# Substitutions in a nanobody against a Bacteroidota OmpH family protein

The target was an OmpH family outer membrane protein from Bacteroidota.

Target sequence: MQRTLATLTFCAAALFATAQSREIKVVDTDAMRVSATKHTELVHKTVTLDADQRAKVQEVYMNYERQLDGLNQRFEIGGLSKEEREAEMAPQWASLERMVDEQLATILNPEQLGKWQEARR

Starting nanobody, numbered sequentially along the chain: QVQLVESGGGLVQAGGSLRLSCAASGITSNLPFMAWYRQDPGKQRALVARIMSIGNTDYDDSVKGRFTISRDNAKNTVHLQMNSLKPEDTAVYYCNAYDADSERKYWGQGTQVTVSS

Computed backbone of the complex, before any changes:
């Protein structure tokens, strides 16, 4: 959904702008691809994705990794310790995970979604 | 509301292993992450490992390759498998979780891990 994506992008961009926008660069890395593929394979093993669904699920997890990396970079540039950052980052992490859940719900059919939700319990 | 109860701490010889466990109760929503912290006397609590409900993990550099965090989302439990323990791993270990419904972090009571040489 364009409004949901734009809202999350705007909030993330605003946070980067207030911290140090010129020092934050999010570039896809092999580590991000490995992580996104691992998550996608788990969904596939659980619910059996078709090729179109597999590509879309991969994109969901890549986007998650990009946003997480940008968030982590913002707090590293800000000079806060991991512990200090955690208190401020906790709601942001929760929001990113909700975003993944919402996006998967638009990709999986009702039977697949039920299986996925049961397996994640 | 949310209560965290740790178990599995104790005394172990260097090179040994321990498995810490933490059970969350009073849950009204998902726990986006759970974590283990340690506290040395006179110091602030420090992150040891964190795991998100999606499965991503973050480890302190000193424990990478030796400790493994895992979680069971259905039971709202988190575990820390501690291998190749060293005397410097001696500390009180605390379970930590974030509850999305209350938007608050919760802490367990702590469990002592003592590694003798």
């Amino acid at each position: 959904m364009q409004r949901t994506l734009a809202t999350l992008t705007f909030c993330a961009a605003a946070l980067f702008a207030t911290a140090q926008s010129r020092e934050i660069k999010v570039v896809d890395t092999d580590a991000m691809r490995v992580s996104a593929t691992k998550h996608t394979e788990l969904v596939h093993k659980t619910v059996t994705l078709d090729a179109d669904q597999r590509a879309k699920v991969q994109e969901v997890y890549m986007n998650y990794e990009r946003q997480l990396d940008g968030l982590n970079q913002r707090f590293e540039i800000g000079g806060l310790s991991k512990e200090e950052r955690e208190a401020e980052m906790a709601p942001q992490w929760a929001s990113l995970e909700r975003m993944v859940d919402e996006q998967l719900a638009t990709i999986l059919n009702p039977e697949q979604l039920g299986k996925w939700q049961e397996a994640r319990r | 509301q949310v209560q965290l109860v740790e178990s599995g701490g104790g005394l172990v010889q260097a090179g040994g292993s321990l498995r810490l466990s933490c059970a969350a109760s009073g849950i009204t929503s998902n726990l986006p992450f759970m974590a283990w912290y340690r506290q040395d006397p006179g110091k602030q609590r420090a992150l040891v490992a964190r795991i998100m409900s999606i499965g991503n993990t973050d480890y302190d550099d000193s424990v990478k390759g030796r400790f493994t965090i895992s979680r069971d989302n259905a039971k709202n439990t988190v575990h820390l498998q501690m291998n190749s323990l060293k005397p410097e791993d001696t500390a009180v270990y605390y379970c930590n979780a974030y509850d999305a419904d209350s938007e608050r972090k919760y802490w367990g009571q702590g469990t002592q891990v003592t590694v003798s040489s």

All structures and effects described here were computed by prediction, and none was measured.

## F33W

The CDR1 substitution F33W was predicted to weaken binding. F33 had rested against target E86, A90 and W93, whereas the tryptophan variant could not be placed reliably. The larger indole may not have fitted this stretch of helix.

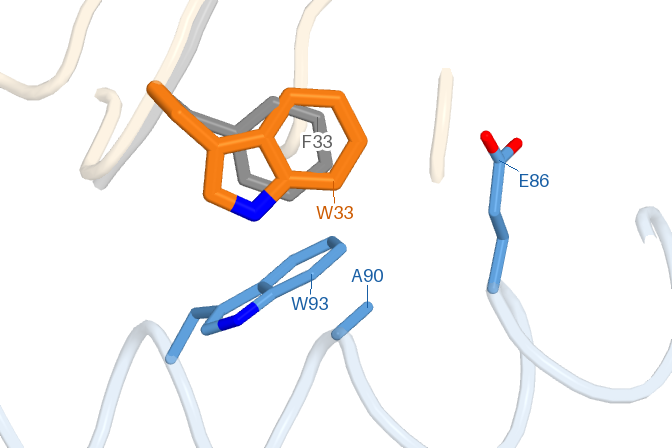
F33W beside target E86, A90 and W93, with the old side chain gray, the new one orange and target residues blue. Dashes in these pictures mark polar contacts in a single prediction; the text counts only contacts that most of the models share.

## A35T and R104K

Together, A35T in CDR1 and R104K in CDR3 were expected to enhance affinity, and this variant became the running best. A35 had only grazed target E86, while threonine packed against it and formed a hydrogen bond. Neither residue at binder position 104 touched the target consistently. Binder P32 also gained contact with target E97, and binder I54 lost target V100. The new hydroxyl was a plausible cause, although neither substitution was tested alone.

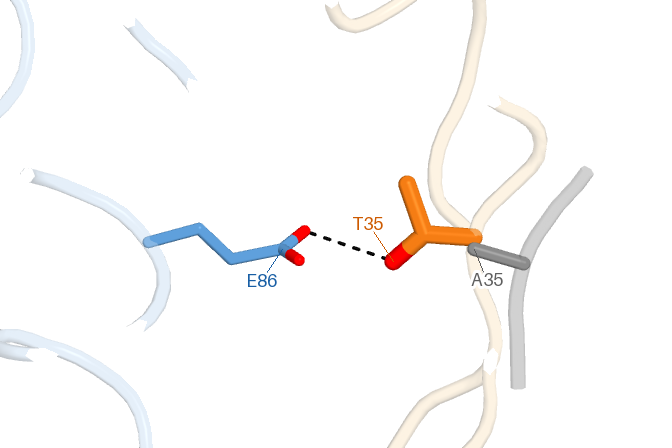
A35T beside target E86.

## Y98L

Y98L, in CDR3, scored far below the running best. Tyrosine had lain against target A90, and with leucine the complex was uncertain. A broad ring probably covered the small alanine better than a shorter, branched chain could.

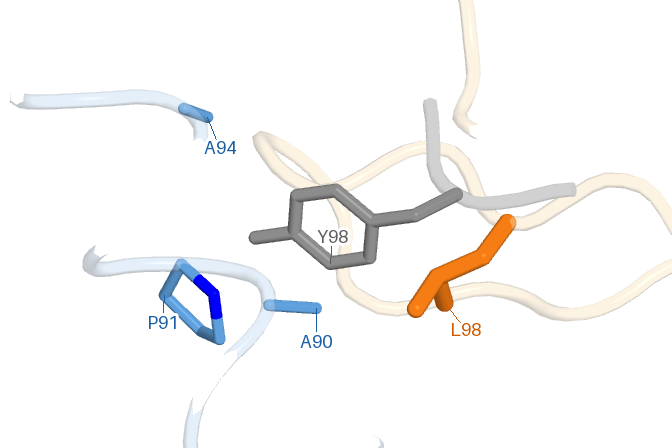
Y98L with target A90, P91 and A94.

## R50L

R50L, in CDR2, was expected to reduce affinity sharply. Arginine had formed a salt bridge with target E86 while leaning on target W93. Leucine, which lacks both the charge and the flat guanidinium group, gave no dependable binding geometry.

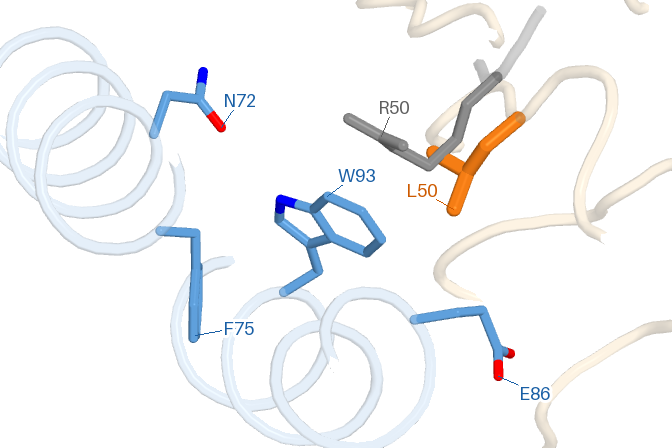
R50L with target N72, F75, E86 and W93.

## F33Y and I54L

The variant combining F33Y with I54L in CDR2 scored far below the running best. F33 had contacted target E86, A90 and W93. I54 had packed among target H39, Y61, Y64 and E97, with its backbone hydrogen-bonded to H39. The new complex was too uncertain to interpret, and this variant alone could not separate the added hydroxyl from the altered branching.

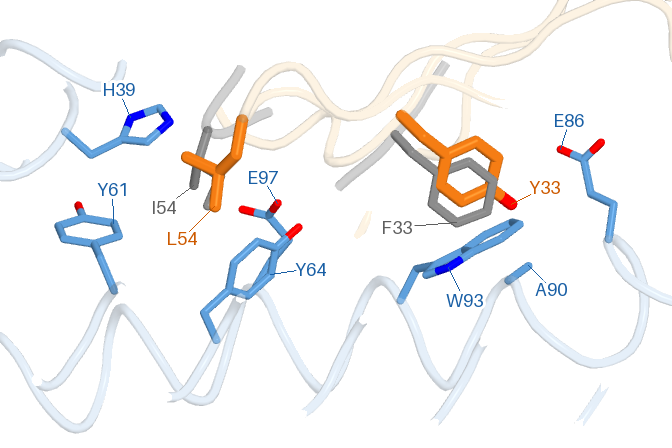
F33Y and I54L with target H39, Y61, Y64, E86, A90, W93 and E97.

## R50K

R50K was predicted to weaken binding greatly. Lysine kept the positive charge but yielded no reliable complex. Charge alone therefore seemed insufficient: bridging to target E86 while lying against target W93 probably required arginine's reach and planar end.

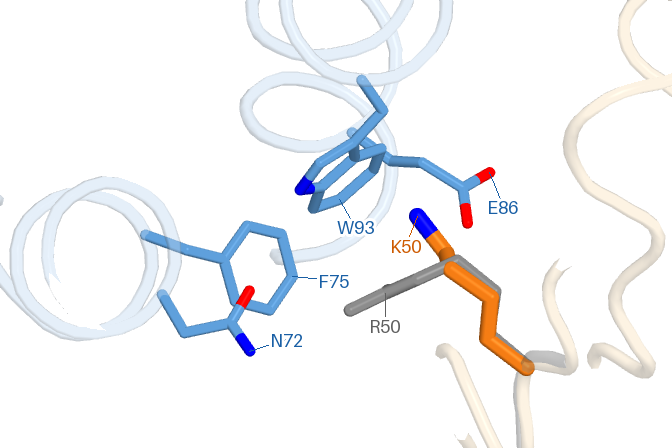
R50K, laid onto the earlier design's pose, with target N72, F75, E86 and W93.

## T35N

With T35N, the nanobody scored far below the running best. Asparagine can donate hydrogen bonds, as threonine had to target E86, yet the variant found no well-defined position. Its longer amide may have been too bulky or wrongly directed.

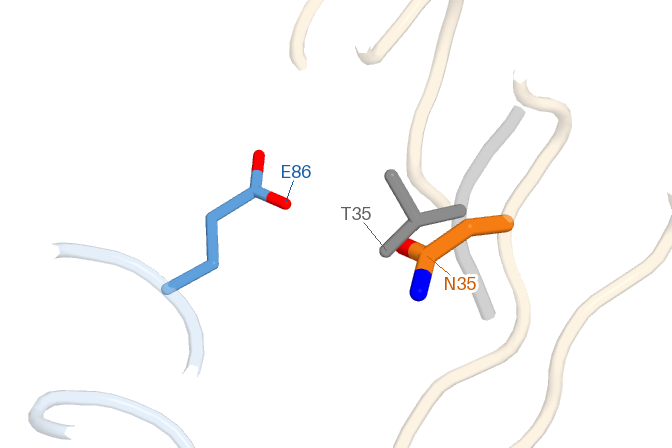
T35N beside target E86.

## N56F

A large reduction in affinity was expected from N56F in CDR2. Asparagine had hydrogen-bonded to target H39 and E65 and touched target L68. Phenylalanine cannot make those bonds, and the resulting complex was unreliable, suggesting that this site favored a compact polar group.

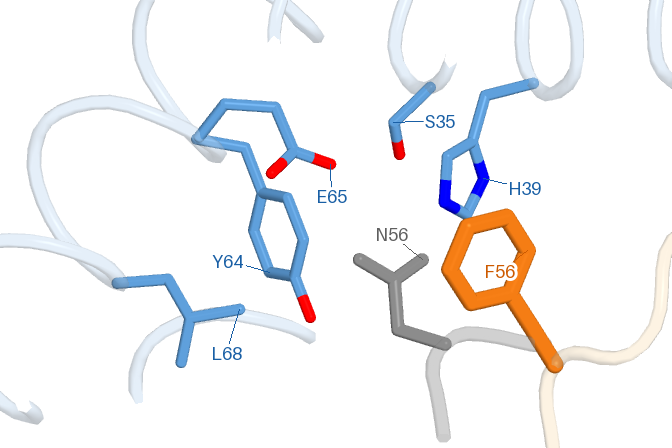
N56F with target S35, H39, Y64, E65 and L68.

## I54L

On its own, I54L was predicted to strengthen binding greatly and became the running best. Leucine kept the backbone hydrogen bond to target H39 and the packing on target H39, Y64 and E97, but lost target Y61. Elsewhere, binder M52 reached target L68 and binder K105 reached target A87, while binder N56 lost its bond to H39.

Moving the branch outward may have let the nanobody settle more closely. The result also implicated F33Y, alone or in combination, in the earlier double variant's decline.

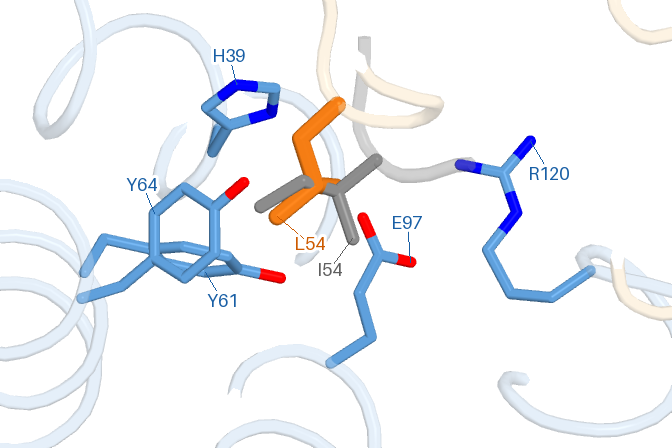
I54L with target H39, Y61, Y64, E97 and R120.

## T35R

T35R scored far below the running best. Arginine might in principle have replaced threonine's hydrogen bond to target E86 with a salt bridge, but no credible complex emerged. Binder R50 and K105 already paired with that glutamate, so another long cation probably crowded the site.

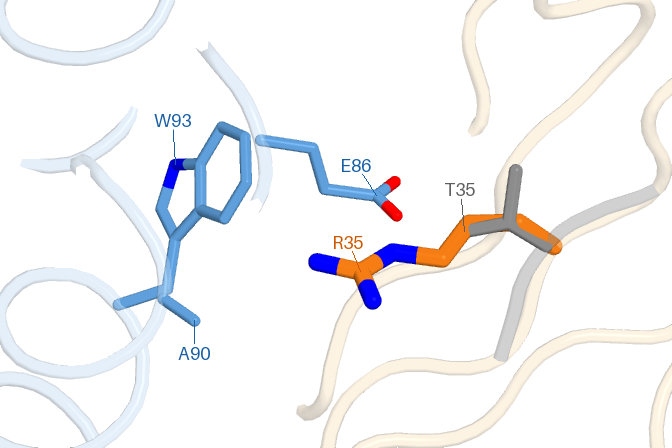
T35R, laid onto the earlier design's pose, with target E86, A90 and W93.

## L54S

L54S was predicted to weaken binding substantially, and the nanobody's placement became uncertain. Serine could still have offered its backbone to target H39, but was too small to reproduce leucine's packing on target H39, Y64 and E97. Nonpolar bulk thus appeared important here.

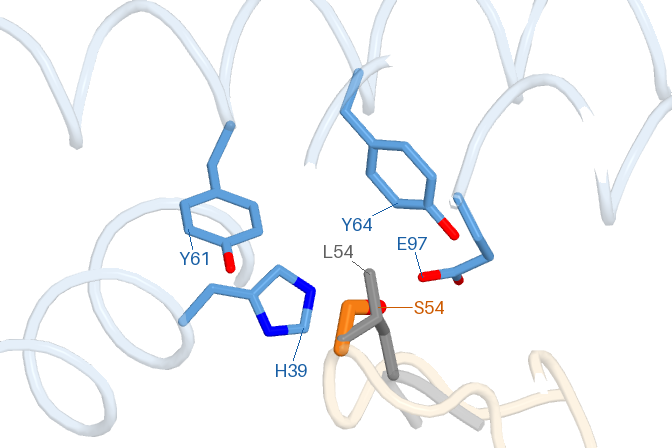
L54S with target H39, Y61, Y64 and E97.

## S53V

The CDR2 substitution S53V was expected to reduce affinity markedly. Serine had hydrogen-bonded to target E97, whereas valine merely packed against it. Binder M52 lost target L68, and binder K105 lost target A87. A branched, nonpolar group beside the carboxylate may have displaced the loop.

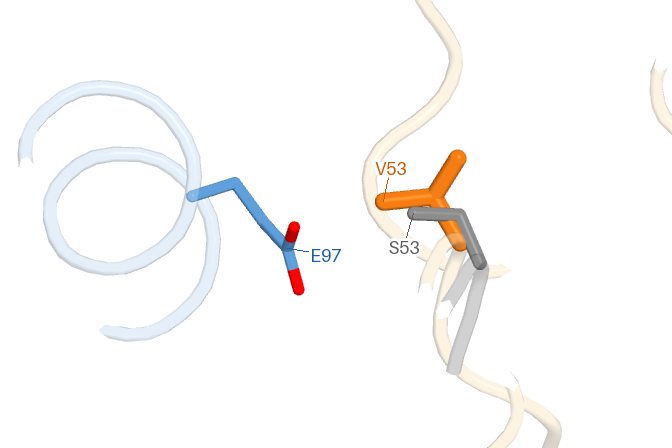
S53V beside target E97.

## F33T and R50F

Combined, F33T and R50F scored far below the running best. Both new residues touched target W93, but the salt bridge to target E86 disappeared, as did the packing of position 33 on target E86 and A90. Binder L47 shifted from target K82 to E83 and E86, and the backbone of binder S53 bonded to target E97, while binder P32 and Y37 lost packing. The rearrangement apparently did not compensate, though neither substitution could be blamed individually.

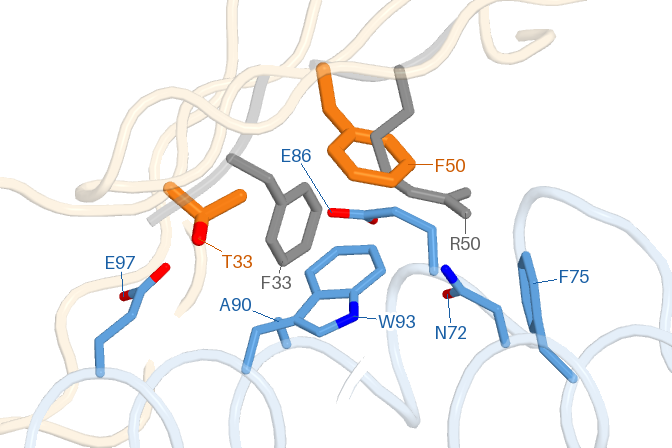
F33T and R50F with target N72, F75, E86, A90, W93 and E97.

## T35Y

T35Y was predicted to weaken binding considerably. Tyrosine only brushed target E86, A90 and W93, and threonine's hydrogen bond was gone. Binder F33 moved from E86 toward target A94 and E97, and binder Y37 lost its own bond to E86. As with asparagine and arginine, the side chain seemed too large for this position.

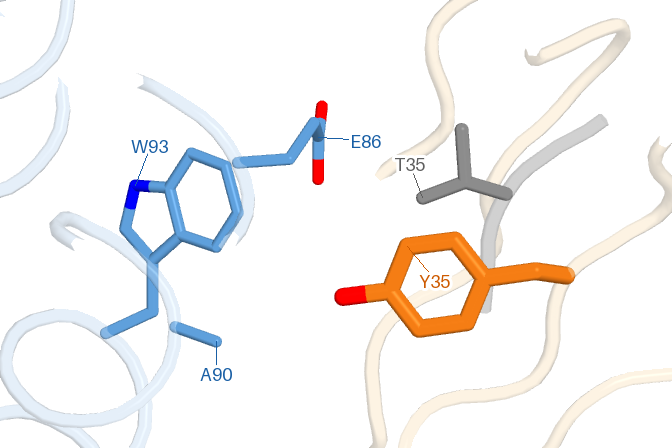
T35Y with target E86, A90 and W93.

## S53K

S53K was expected to enhance affinity and became the running best. The contacts did not explain this: serine's hydrogen bond to target E97 was lost, and lysine lay near the similarly charged target R120. That bond was evidently dispensable in the prediction, so its loss alone was unlikely to account for the valine result.

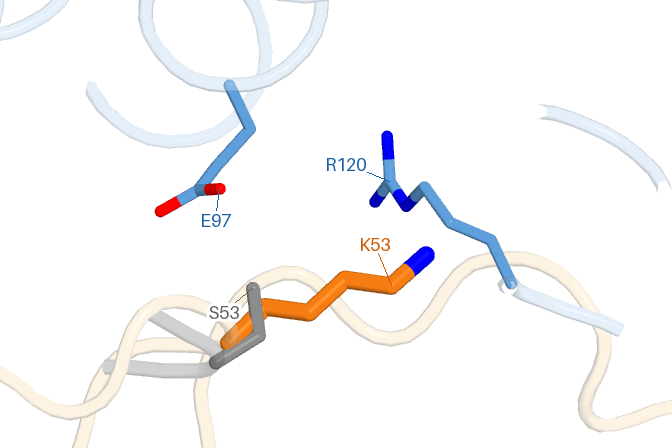
S53K with target E97 and R120.

## M52V

M52V, in CDR2, scored far below the running best. Methionine had spanned target L68 and W93, and the valine variant had no trustworthy placement. Its short, branched side chain probably could not reach across that hydrophobic surface.

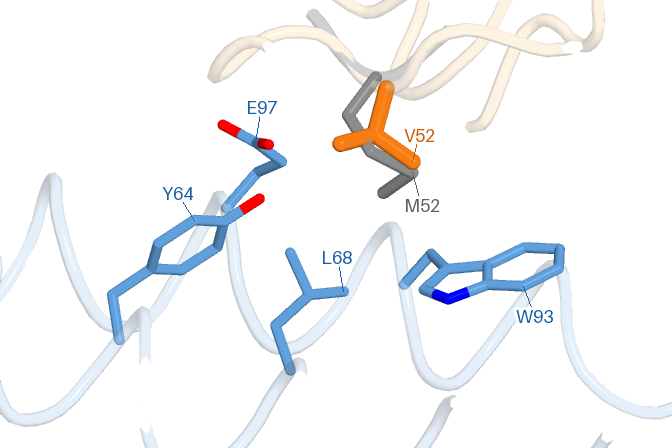
M52V with target Y64, L68, W93 and E97.

## The final design and the target's preferences

The best design overall carried A35T, S53K, I54L and R104K. It scored far above the starting nanobody, and its interface was predicted with confidence.

Final sequence: QVQLVESGGGLVQAGGSLRLSCAASGITSNLPFMTWYRQDPGKQRALVARIMKLGNTDYDDSVKGRFTISRDNAKNTVHLQMNSLKPEDTAVYYCNAYDADSEKKYWGQGTQVTVSS

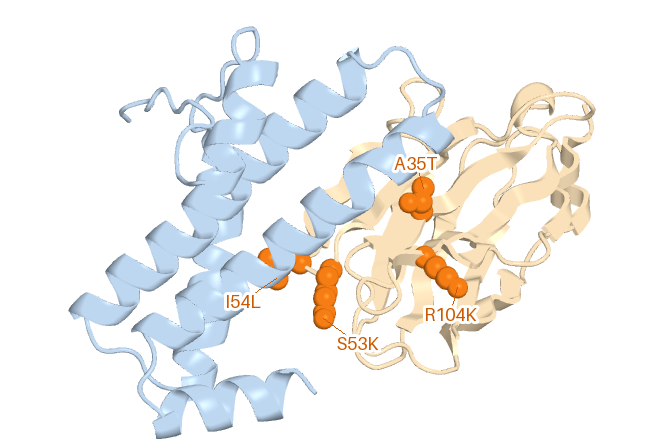
The final complex, with the target pale blue, the binder pale orange and side chains that differ from the start as orange spheres.

The predictions favored a binder that surrounded target E86 with complementary groups: salt bridges from R50 and K105, and hydrogen bonds from T35 and Y37. Of the residues tried, arginine suited binder position 50 best, and position 35 needed a small side chain, preferably threonine.

The target's helical surface at L68, A90 and W93 favored closely fitted packing from binder F33, M52 and Y98. Target H39, Y61 and Y64, all contacted by binder position 54 in the final design, preferred leucine there, while target E65 was served by the polar binder N56. Lysine was favored at binder position 53, for unclear reasons. Further polar contacts, untested by substitution, joined binder R45, D58 and D60 to target E83, N72 and K82, respectively.

In the binder, the predictions argued against enlarging positions 33 or 35, replacing R50 even with lysine, shortening positions 52, 54 or 98, and introducing valine at 53 or phenylalanine at 56.